The target is rod shape-determining protein RodA from Pseudomonadota, possibly just one domain of it: MSYVAEIFGLQTPTLKLLTLFIVFFGLYGCSQEKQPGLFFKNVKDGDVLSSPINLEFGVEGFELAPSGSIGERVGHHHLLVNCDSIMNGLVIPRDVNHIHFGNGETKGTIELEAGSYLLALQFADGTHRSFGEKMSESTEITVK

The starting design is a 63-residue minibinder: SIVEKLRNAKSDEEIERIARDYKREKIKQTGKPPALVWVIDDNYIAVELVWADGSEEKHIVEL

Modelled complex:
């Protein structure tokens, strides 16, 4: 009767291997990769603020570095004022509504006149080419 | 110079005053108001002016 040896051999080693496999995969899952994105740390939708406005920027999944730095997921922040996100691969404009934080800054203070604003963060590579909408985040504020 | 003033500044309020005064002087010189942004960090101070035509000035002071 060969099935008795098979039952003992297969179930015991298979169960132990499966248990170790679950623990092993659990360890790999403990450092779950964060979804790429950016955000304002200290400003949210509907905030009423006074000028000058202190802004703090966060980034996940990409490396923050000065402009000119080379890397597939390496870039820096741009602040957009009343502008939509920039299409992936396009150069971020330079004007009063597109402010470059080319030193890899994670904060900045801006003067704004009283009014309603859409503020957006846009991440771009070392040549100022946008990483697109997935690396952009916007918030609406009022400046009093 | 703005760089020397920023290097010698002793408070965040003084840095803000230096940046705003610089913007004011640039408006007097050019007749065109720029956007003004500044950064105060442990390792540096930066002041940036950006005009509607895309021209800019950046002043960075290592601390």
């Amino acid at each position: 009767m060969s099935y008795v040896a098979e039952i003992f051999g297969l179930q015991t080693p298979t169960l132990k291997l499966l248990t170790l496999f679950i623990v092993f995969f659990g360890l790999y899952g403990c450092s779950q990769e964060k979804q790429p994105g950016l955000f304002f740390k200290n400003v949210k939708d509907g905030d009423v603020l006074s000028s000058p406005i202190n802004l703090e920027f966060g980034v996940e999944g990409f490396e923050l570095a000065p402009s000119g730095s080379i890397g597939e997921r390496v870039g820096h922040h741009h602040l957009l004022v009343n502008c939509d996100s920039i299409m992936n691969g396009l150069v971020i404009p330079r004007d009063v509504n597109h402010i470059h934080f080319g030193n890899g800054e994670t904060k900045g203070t801006i003067e704004l006149e009283a009014g309603s604003y859409l503020l957006a963060l846009q991440f771009a590579d070392g040549t100022h080419r946008s990483f697109g909408e997935k690396m952009s985040e916007s918030t609406e504020i009022t400046v009093k | 110079s703005i760089v020397e003033k920023l290097r010698n500044a002793k408070s965040d309020e003084e840095i803000e005053r230096i940046a705003r005064d610089y913007k004011r002087e640039k408006i007097k010189q050019t007749g065109k108001p720029p956007a003004l942004v500044w950064v105060i960090d442990d390792n540096y101070i930066a002041v940036e002016l950006v005009w509607a035509d895309g021209s800019e000035e950046k002043h960075i002071v290592e601390l």

The site combines target strand residues 98–100 and 107–110 with loop residues including Pro52, Arg94, Asp95, Val96, Phe101, Glu105 and Glu111. The binder's first strand runs along it, making backbone hydrogen bonds from Leu36, Trp38 and Ile40 to target Glu111, Thr109 and Lys107, while its Val37 lies against Ile99, Phe101 and Ile110. On one flank, Arg20 and Lys23 of the binder's second helix form salt bridges with Glu111; on the other, binder Glu56 pairs with Arg94.

All structures and binding effects here are model predictions, and experiments might show something different. Each trial is compared with the parent sequence, meaning the best design up to that point.

## Trial 1: position 50

Val50→Leu gives a poorer predicted binder and is dropped. Valine, on the binder's second strand, rests against target Asp95; leucine keeps that contact and also reaches Ile99. The added contact does not explain the loss, though a strand may simply prefer the compact, β-branched valine.

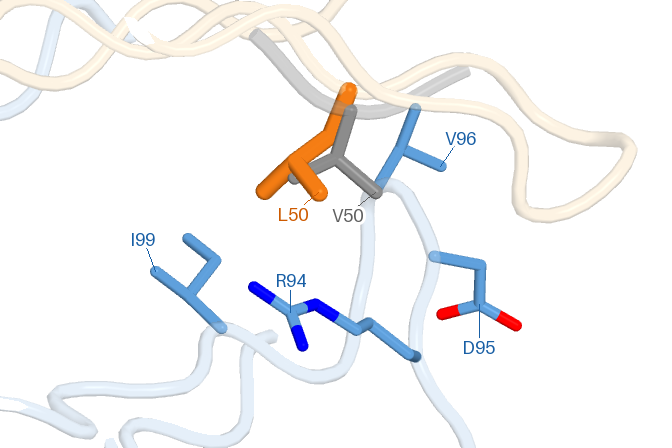
Val50→Leu near target Arg94, Asp95, Val96 and Ile99, with the old side chain gray, the new one orange and target residues blue. These views use one predicted model apiece and draw its polar contacts as dashes; the description keeps to bonds found in a majority of the models.

## Trial 2: position 48

With Glu48→Asp, the modelled interaction gets stronger, and Asp48 enters the parent sequence. This second-strand residue only grazes the target, at His100 before and at Ile99 and His100 afterwards. Nearby, binder Val50 gains contact with target Arg94, so the shorter acid may let the sheet settle a little differently.

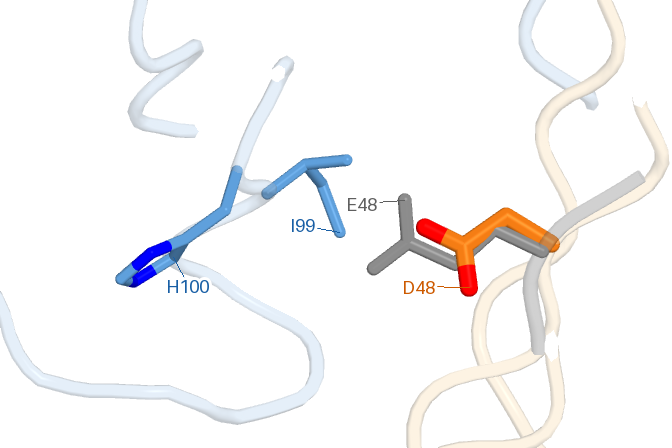
Glu48→Asp beside target Ile99 and His100.

## Trial 3: positions 38 and 58

Trp38→His + Lys58→Arg is predicted to bind far more weakly and is discarded. Arg58, on the third strand, preserves lysine's salt bridge to target Glu105. His38 keeps the backbone bond and contact with Thr109 but no longer reaches Pro52. Binder Glu16 also leaves Pro52, and the Arg20–Glu111 and Val50–Arg94 contacts go, despite gains at binder Val39 and Tyr44. The smaller ring is the likelier cause, although the pair cannot prove it.

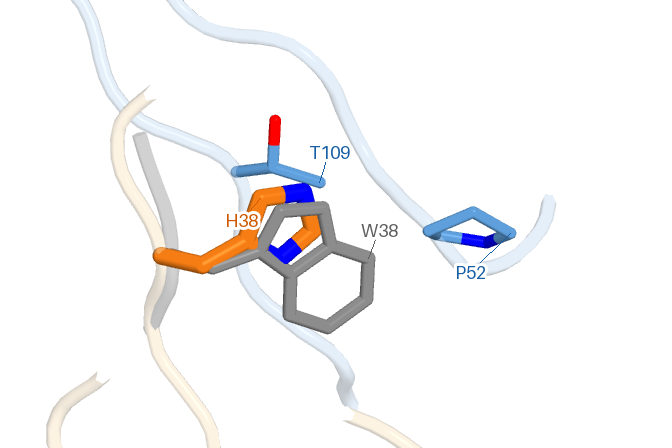
Trp38→His with target Pro52 and Thr109.

## Trial 4: position 28

Lys28→Ala leaves predicted binding essentially unchanged, so the parent sequence stands. Neither side chain at this position in the second helix makes a lasting contact with the target, which fits the neutral result.

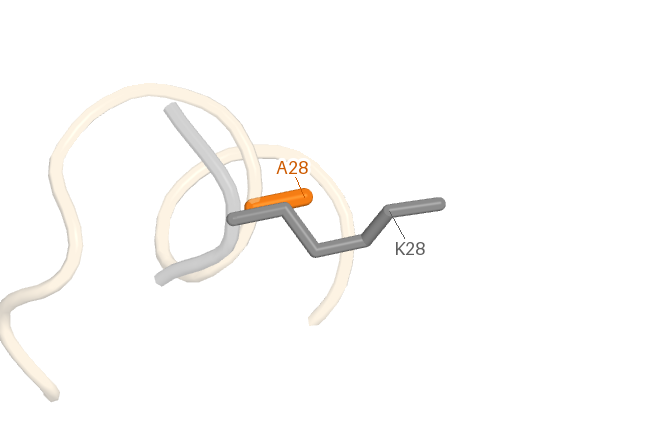
Lys28→Ala, with no target residue near enough to draw.

## Trial 5: positions 20 and 48

Arg20→Lys + Asp48→Glu scores about level with the parent sequence and is not kept. Arginine's salt bridge to target Glu111 gives way to lysine's glancing contact with Pro52 and Glu111. Position 48 remains peripheral, and binder Val50 loses Arg94. Undoing the earlier gain and losing a salt bridge might both be expected to hurt, so the contacts leave this tie unexplained.

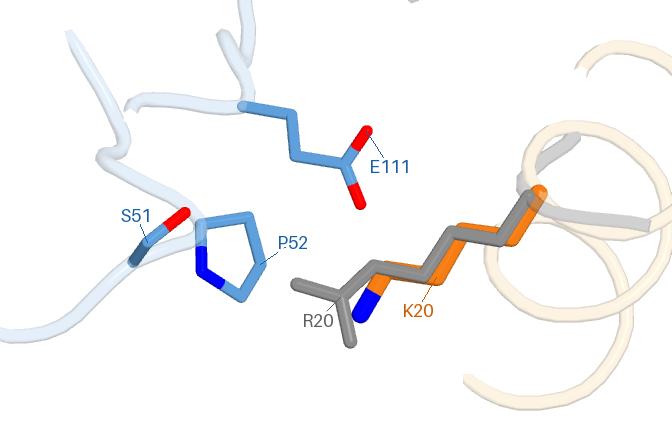
Arg20→Lys near target Ser51, Pro52 and Glu111.

## Trial 6: position 38

Trp38→Gln alone makes a much poorer predicted binder, and tryptophan stays. The variant has no reliably placed complex, so its contacts cannot be read. Tryptophan covers target Pro52 and Thr109 with a broad, flat surface that glutamine lacks. Together with the histidine variant, this suggests that the large ring matters, since either replacement still has the backbone groups needed to pair with Thr109.

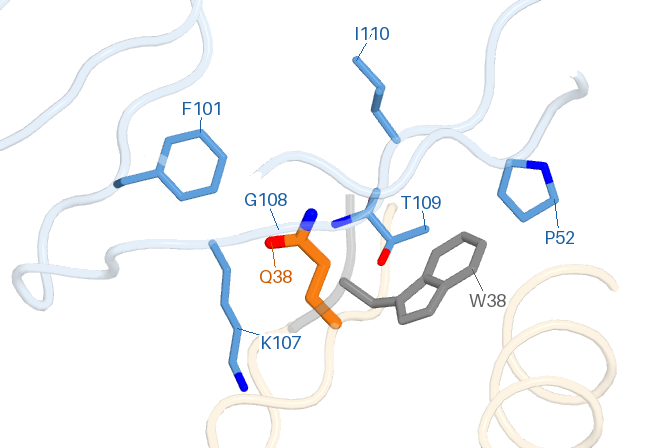
Trp38→Gln laid onto the parent's pose, among target Pro52, Phe101 and Lys107 through Ile110.

## Trial 7: positions 16 and 56

The modelled interaction gets much weaker with Glu16→Ile + Glu56→Asp, and both are dropped. Ile16, in the second helix, loses glutamate's contact with target Pro52. Asp56, on the third strand, still forms a salt bridge with Arg94 but no longer lies against it, and binder Val50 loses Arg94 too. New contacts from binder Trp38 to Glu111 and Tyr44 to Glu105 do not compensate. The acid's reach may matter, but either substitution could be responsible.

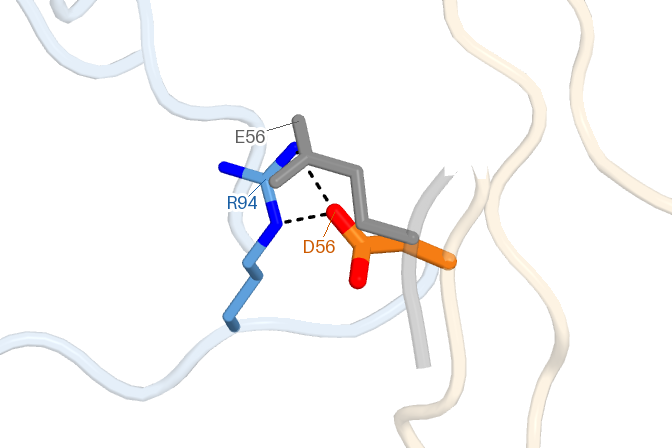
Glu56→Asp facing target Arg94.

## Trial 8: positions 41 and 44

Asp41→Glu + Tyr44→Gln makes no appreciable difference to predicted binding, and the parent sequence is retained. Asp41, on the first strand, has a salt bridge with target Lys107, whereas glutamate only brushes Lys107 and Glu105. On the second strand, Gln44 gives up tyrosine's faint contact with Glu105. That salt bridge seems to contribute little, perhaps because water competes well for exposed charges.

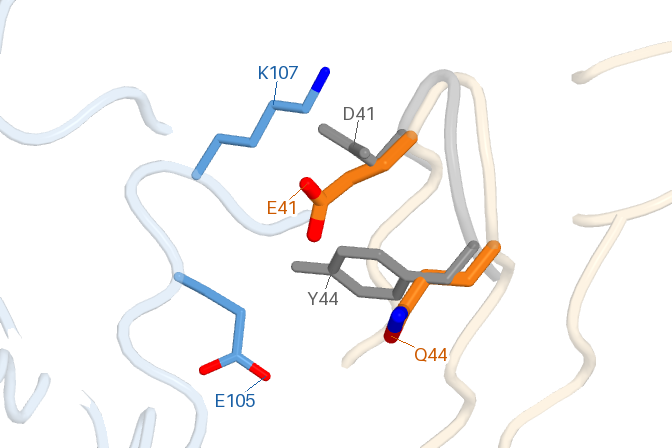
Asp41→Glu + Tyr44→Gln near target Glu105 and Lys107.

## Trial 9: positions 36 and 40

Leu36→Tyr + Ile40→Gln scores far below the parent sequence and is set aside. The model cannot place this variant with confidence. Both original residues anchor the first strand through backbone bonds, to target Glu111 and Lys107 respectively. Side chains can disturb such bonds indirectly, and either a bulky ring or the loss of a β-branched residue might unsettle the strand.

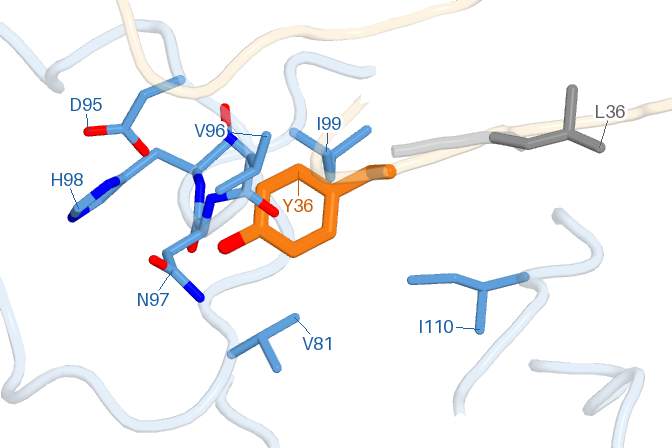
Leu36→Tyr laid onto the parent's pose, near target Val81, Asp95 through Ile99, and Ile110.

## Trial 10: positions 44 and 51

Tyr44→Asp + Trp51→Asp is expected to hurt binding severely and is not carried forward. No dependable binding arrangement emerges. The two second-strand aromatics only skim the target, Tyr44 at Glu105 and Trp51 at Asp95 and Val96. The substitutions would put negative charge near target acids, and removing the large rings could also weaken the binder's own fold.

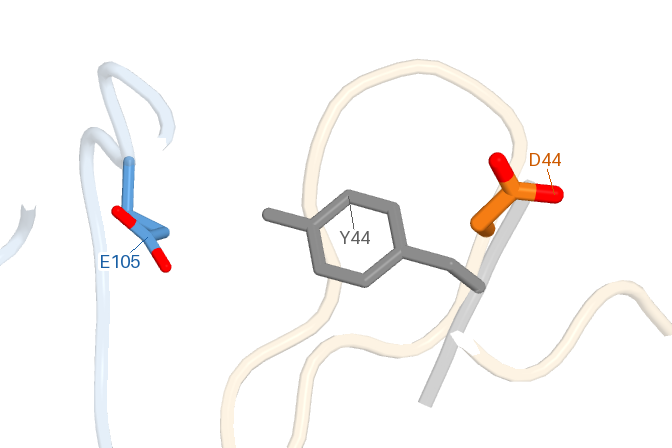
Tyr44→Asp laid onto the parent's pose, beside target Glu105.

## Trial 11: positions 15 and 46

Ile15→Val + Ala46→Lys is predicted to bind more tightly and becomes the parent sequence. Position 15, in the second helix, stays clear of the target with either residue. Ala46, on the second strand, also has no lasting contact, but lysine reaches target Glu105 and forms a salt bridge. Binder Tyr44 gains a hydrogen bond to the same glutamate, and Val39 meets Phe101. The new charge pair is the natural explanation, though Lys46 is not tested alone.

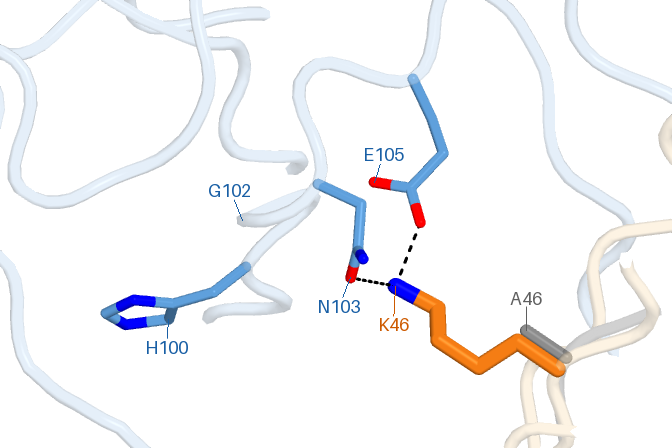
Ala46→Lys with target His100, Gly102, Asn103 and Glu105.

## Trial 12: positions 16 and 36

Glu16→Leu + Leu36→Asp yields a far poorer predicted binder and is discarded. Its position on the target is too uncertain to assign contacts. In the parent sequence, Glu16 touches target Pro52, while Leu36 both rests on Glu111 and bonds to its backbone. Aspartate is a poor strand former and would face a like charge, making it the more obvious suspect of the two.

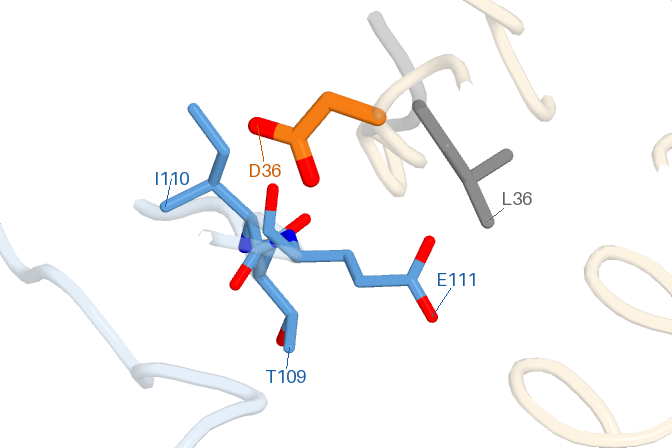
Leu36→Asp laid onto the parent's pose, near target Thr109, Ile110 and Glu111.

## Trial 13: positions 51 and 56

Under Trp51→Phe + Glu56→Gln the modelled interaction gets weaker, so neither is kept. Tryptophan's light contact with target Arg94, Asp95 and Val96 shrinks to Val96 alone. Gln56 has glutamate's length without its charge; it loses the salt bridge and only grazes Arg94. Binder Val50 shifts from Arg94 to Val96, and Arg20 lies closer against Glu111. The missing charge plausibly explains the decline, although the smaller ring may contribute.

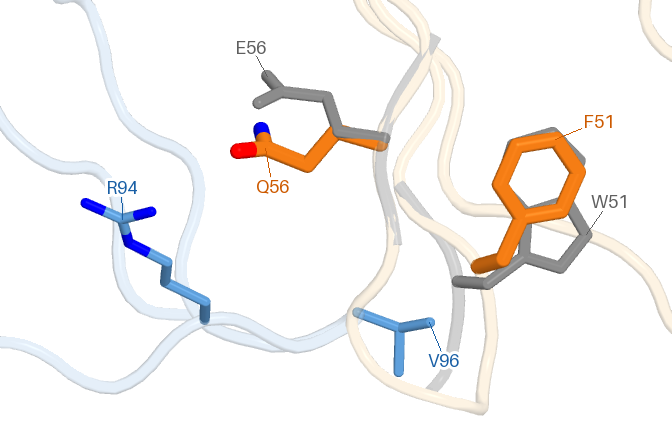
Trp51→Phe + Glu56→Gln near target Arg94 and Val96.

## Trial 14: positions 16 and 54

Glu16→Ala + Gly54→Ala scores about the same as the parent sequence, which stays in place. Alanine at 16 loses contact with target Pro52, and position 54, on the third strand, just brushes Arg94 either way. The Glu16 contact therefore looks dispensable. That points toward Asp56 and Asp36 in trials 7 and 12, though isoleucine or leucine at 16 could carry costs that alanine does not.

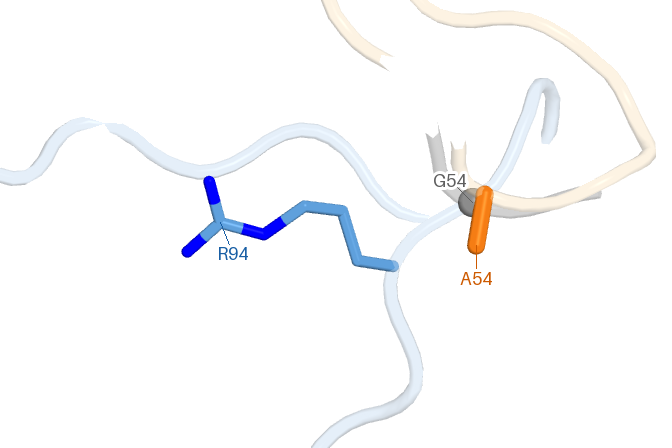
Gly54→Ala beside target Arg94.

## Trial 15: positions 36 and 51

Leu36→Asn + Trp51→Ser is predicted to bind much more weakly and is dropped. The model finds no convincing docked arrangement. Small polar residues replace both the leucine against target Glu111 and the tryptophan at the edge of the Arg94–Val96 loop. Lost hydrophobic bulk, at the interface or within the binder, is a reasonable inference, but it cannot be pinned on one position.

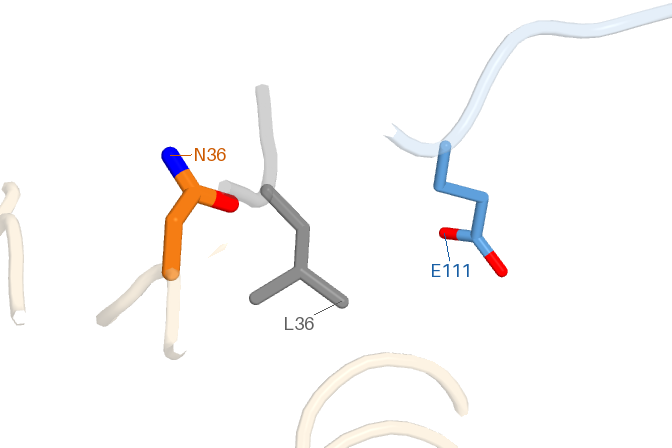
Leu36→Asn laid onto the parent's pose, next to target Glu111.

## Trial 16: positions 36 and 52

Leu36→Arg + Ala52→Trp scores far below the parent sequence and goes no further. There is no trustworthy complex to inspect. Arginine might seem a good partner for target Glu111, but it replaces a compact hydrophobic residue on the pairing strand. Ala52 sits in a binder loop just short of target Asp95 and Val96, where tryptophan may not fit. Either could account for the result.

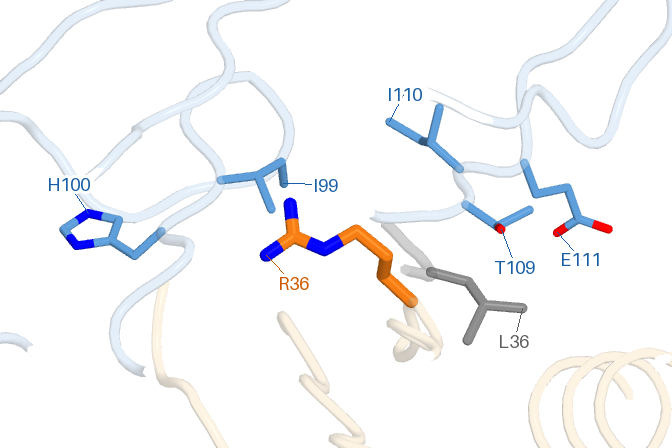
Leu36→Arg laid onto the parent's pose, near target Ile99, His100, Thr109, Ile110 and Glu111.

## Trial 17: position 23

Lys23→Glu is expected to hurt binding, and lysine is retained. From the second helix, lysine forms a salt bridge with target Glu111; glutamate makes no lasting contact. As a single substitution, this is good evidence that the model prefers positive to negative charge here, presumably through both the lost attraction and added repulsion.

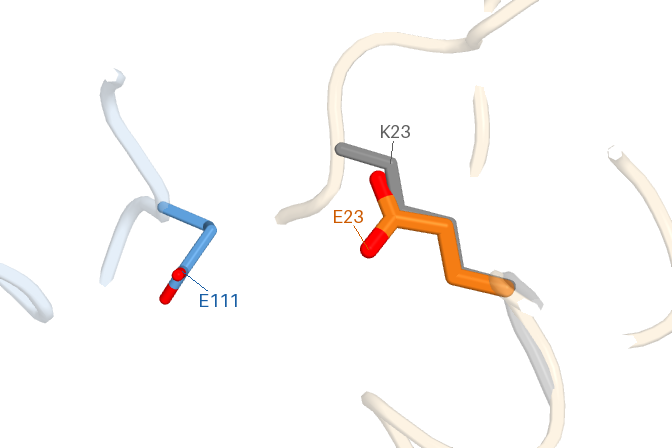
Lys23→Glu facing target Glu111.

## Trial 18: positions 36 and 60

Leu36→Ile + Ile60→Gln is a better predicted binder and is adopted. Ile36 stays against target Glu111, although the backbone bond there is no longer seen. On the third strand, Gln60 turns isoleucine's marginal contact with Asn103 into a hydrogen bond. Binder Arg20 and Trp38 also settle against Glu111, while Val39 loses Phe101. Isoleucine suits a strand and glutamine suits a polar partner, so either or both may help.

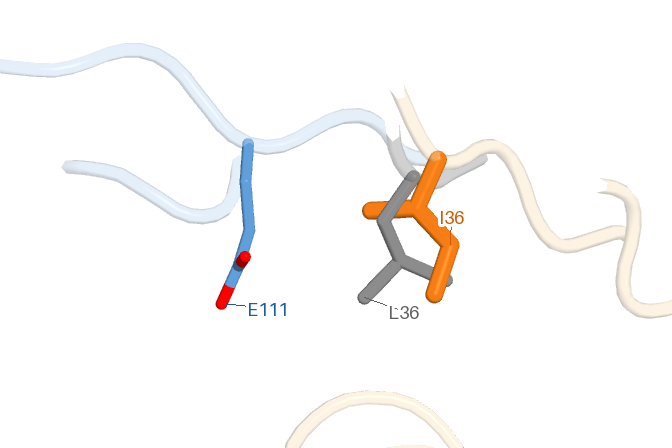
Leu36→Ile beside target Glu111.

## The resulting design

The best design overall carries Ile15→Val + Leu36→Ile + Ala46→Lys + Glu48→Asp + Ile60→Gln. It is predicted to bind far more tightly than the starting design, with a confidently modelled interface.

Its sequence is: SIVEKLRNAKSDEEVERIARDYKREKIKQTGKPPAIVWVIDDNYIKVDLVWADGSEEKHQVEL

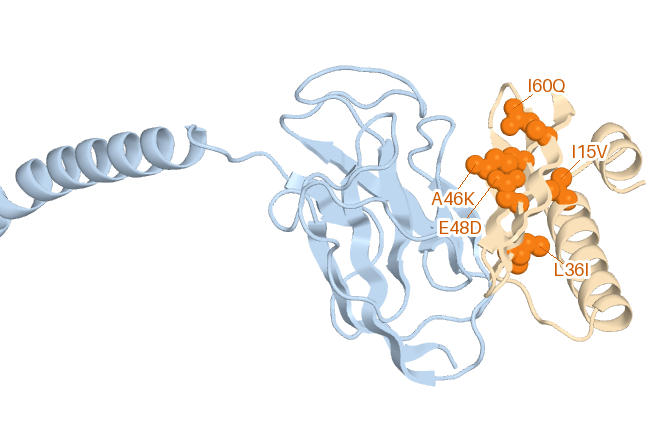
The whole final complex, with the target pale blue, the binder pale orange and side chains that differ from the start as orange spheres.

The predictions favor a binder strand that pairs with the target backbone at Lys107 and Thr109 and presents hydrophobic side chains. The clearest requirement is a large aromatic at binder position 38, where tryptophan covers target Pro52 and Thr109. Val37 lies on Ile99, Phe101 and Ile110, though it is never varied. Position 36 appears to want leucine or isoleucine: every variant with tyrosine, aspartate, asparagine or arginine there fares badly, always alongside a second substitution.

Around that strand, the model favors complementary polar groups: Lys23 toward target Glu111, probably Lys46 toward Glu105 and a full-length Glu56 toward Arg94, and possibly Gln60 toward Asn103. On the second strand it prefers the smaller options, aspartate at 48 and valine at 50. The Asp41 salt bridge and the Glu16 contact seem expendable, and position 28 accepts alanine.

On these predictions, a design should avoid shrinking Trp38, placing acids opposite target Glu111, and probably replacing Trp51 with a small polar residue.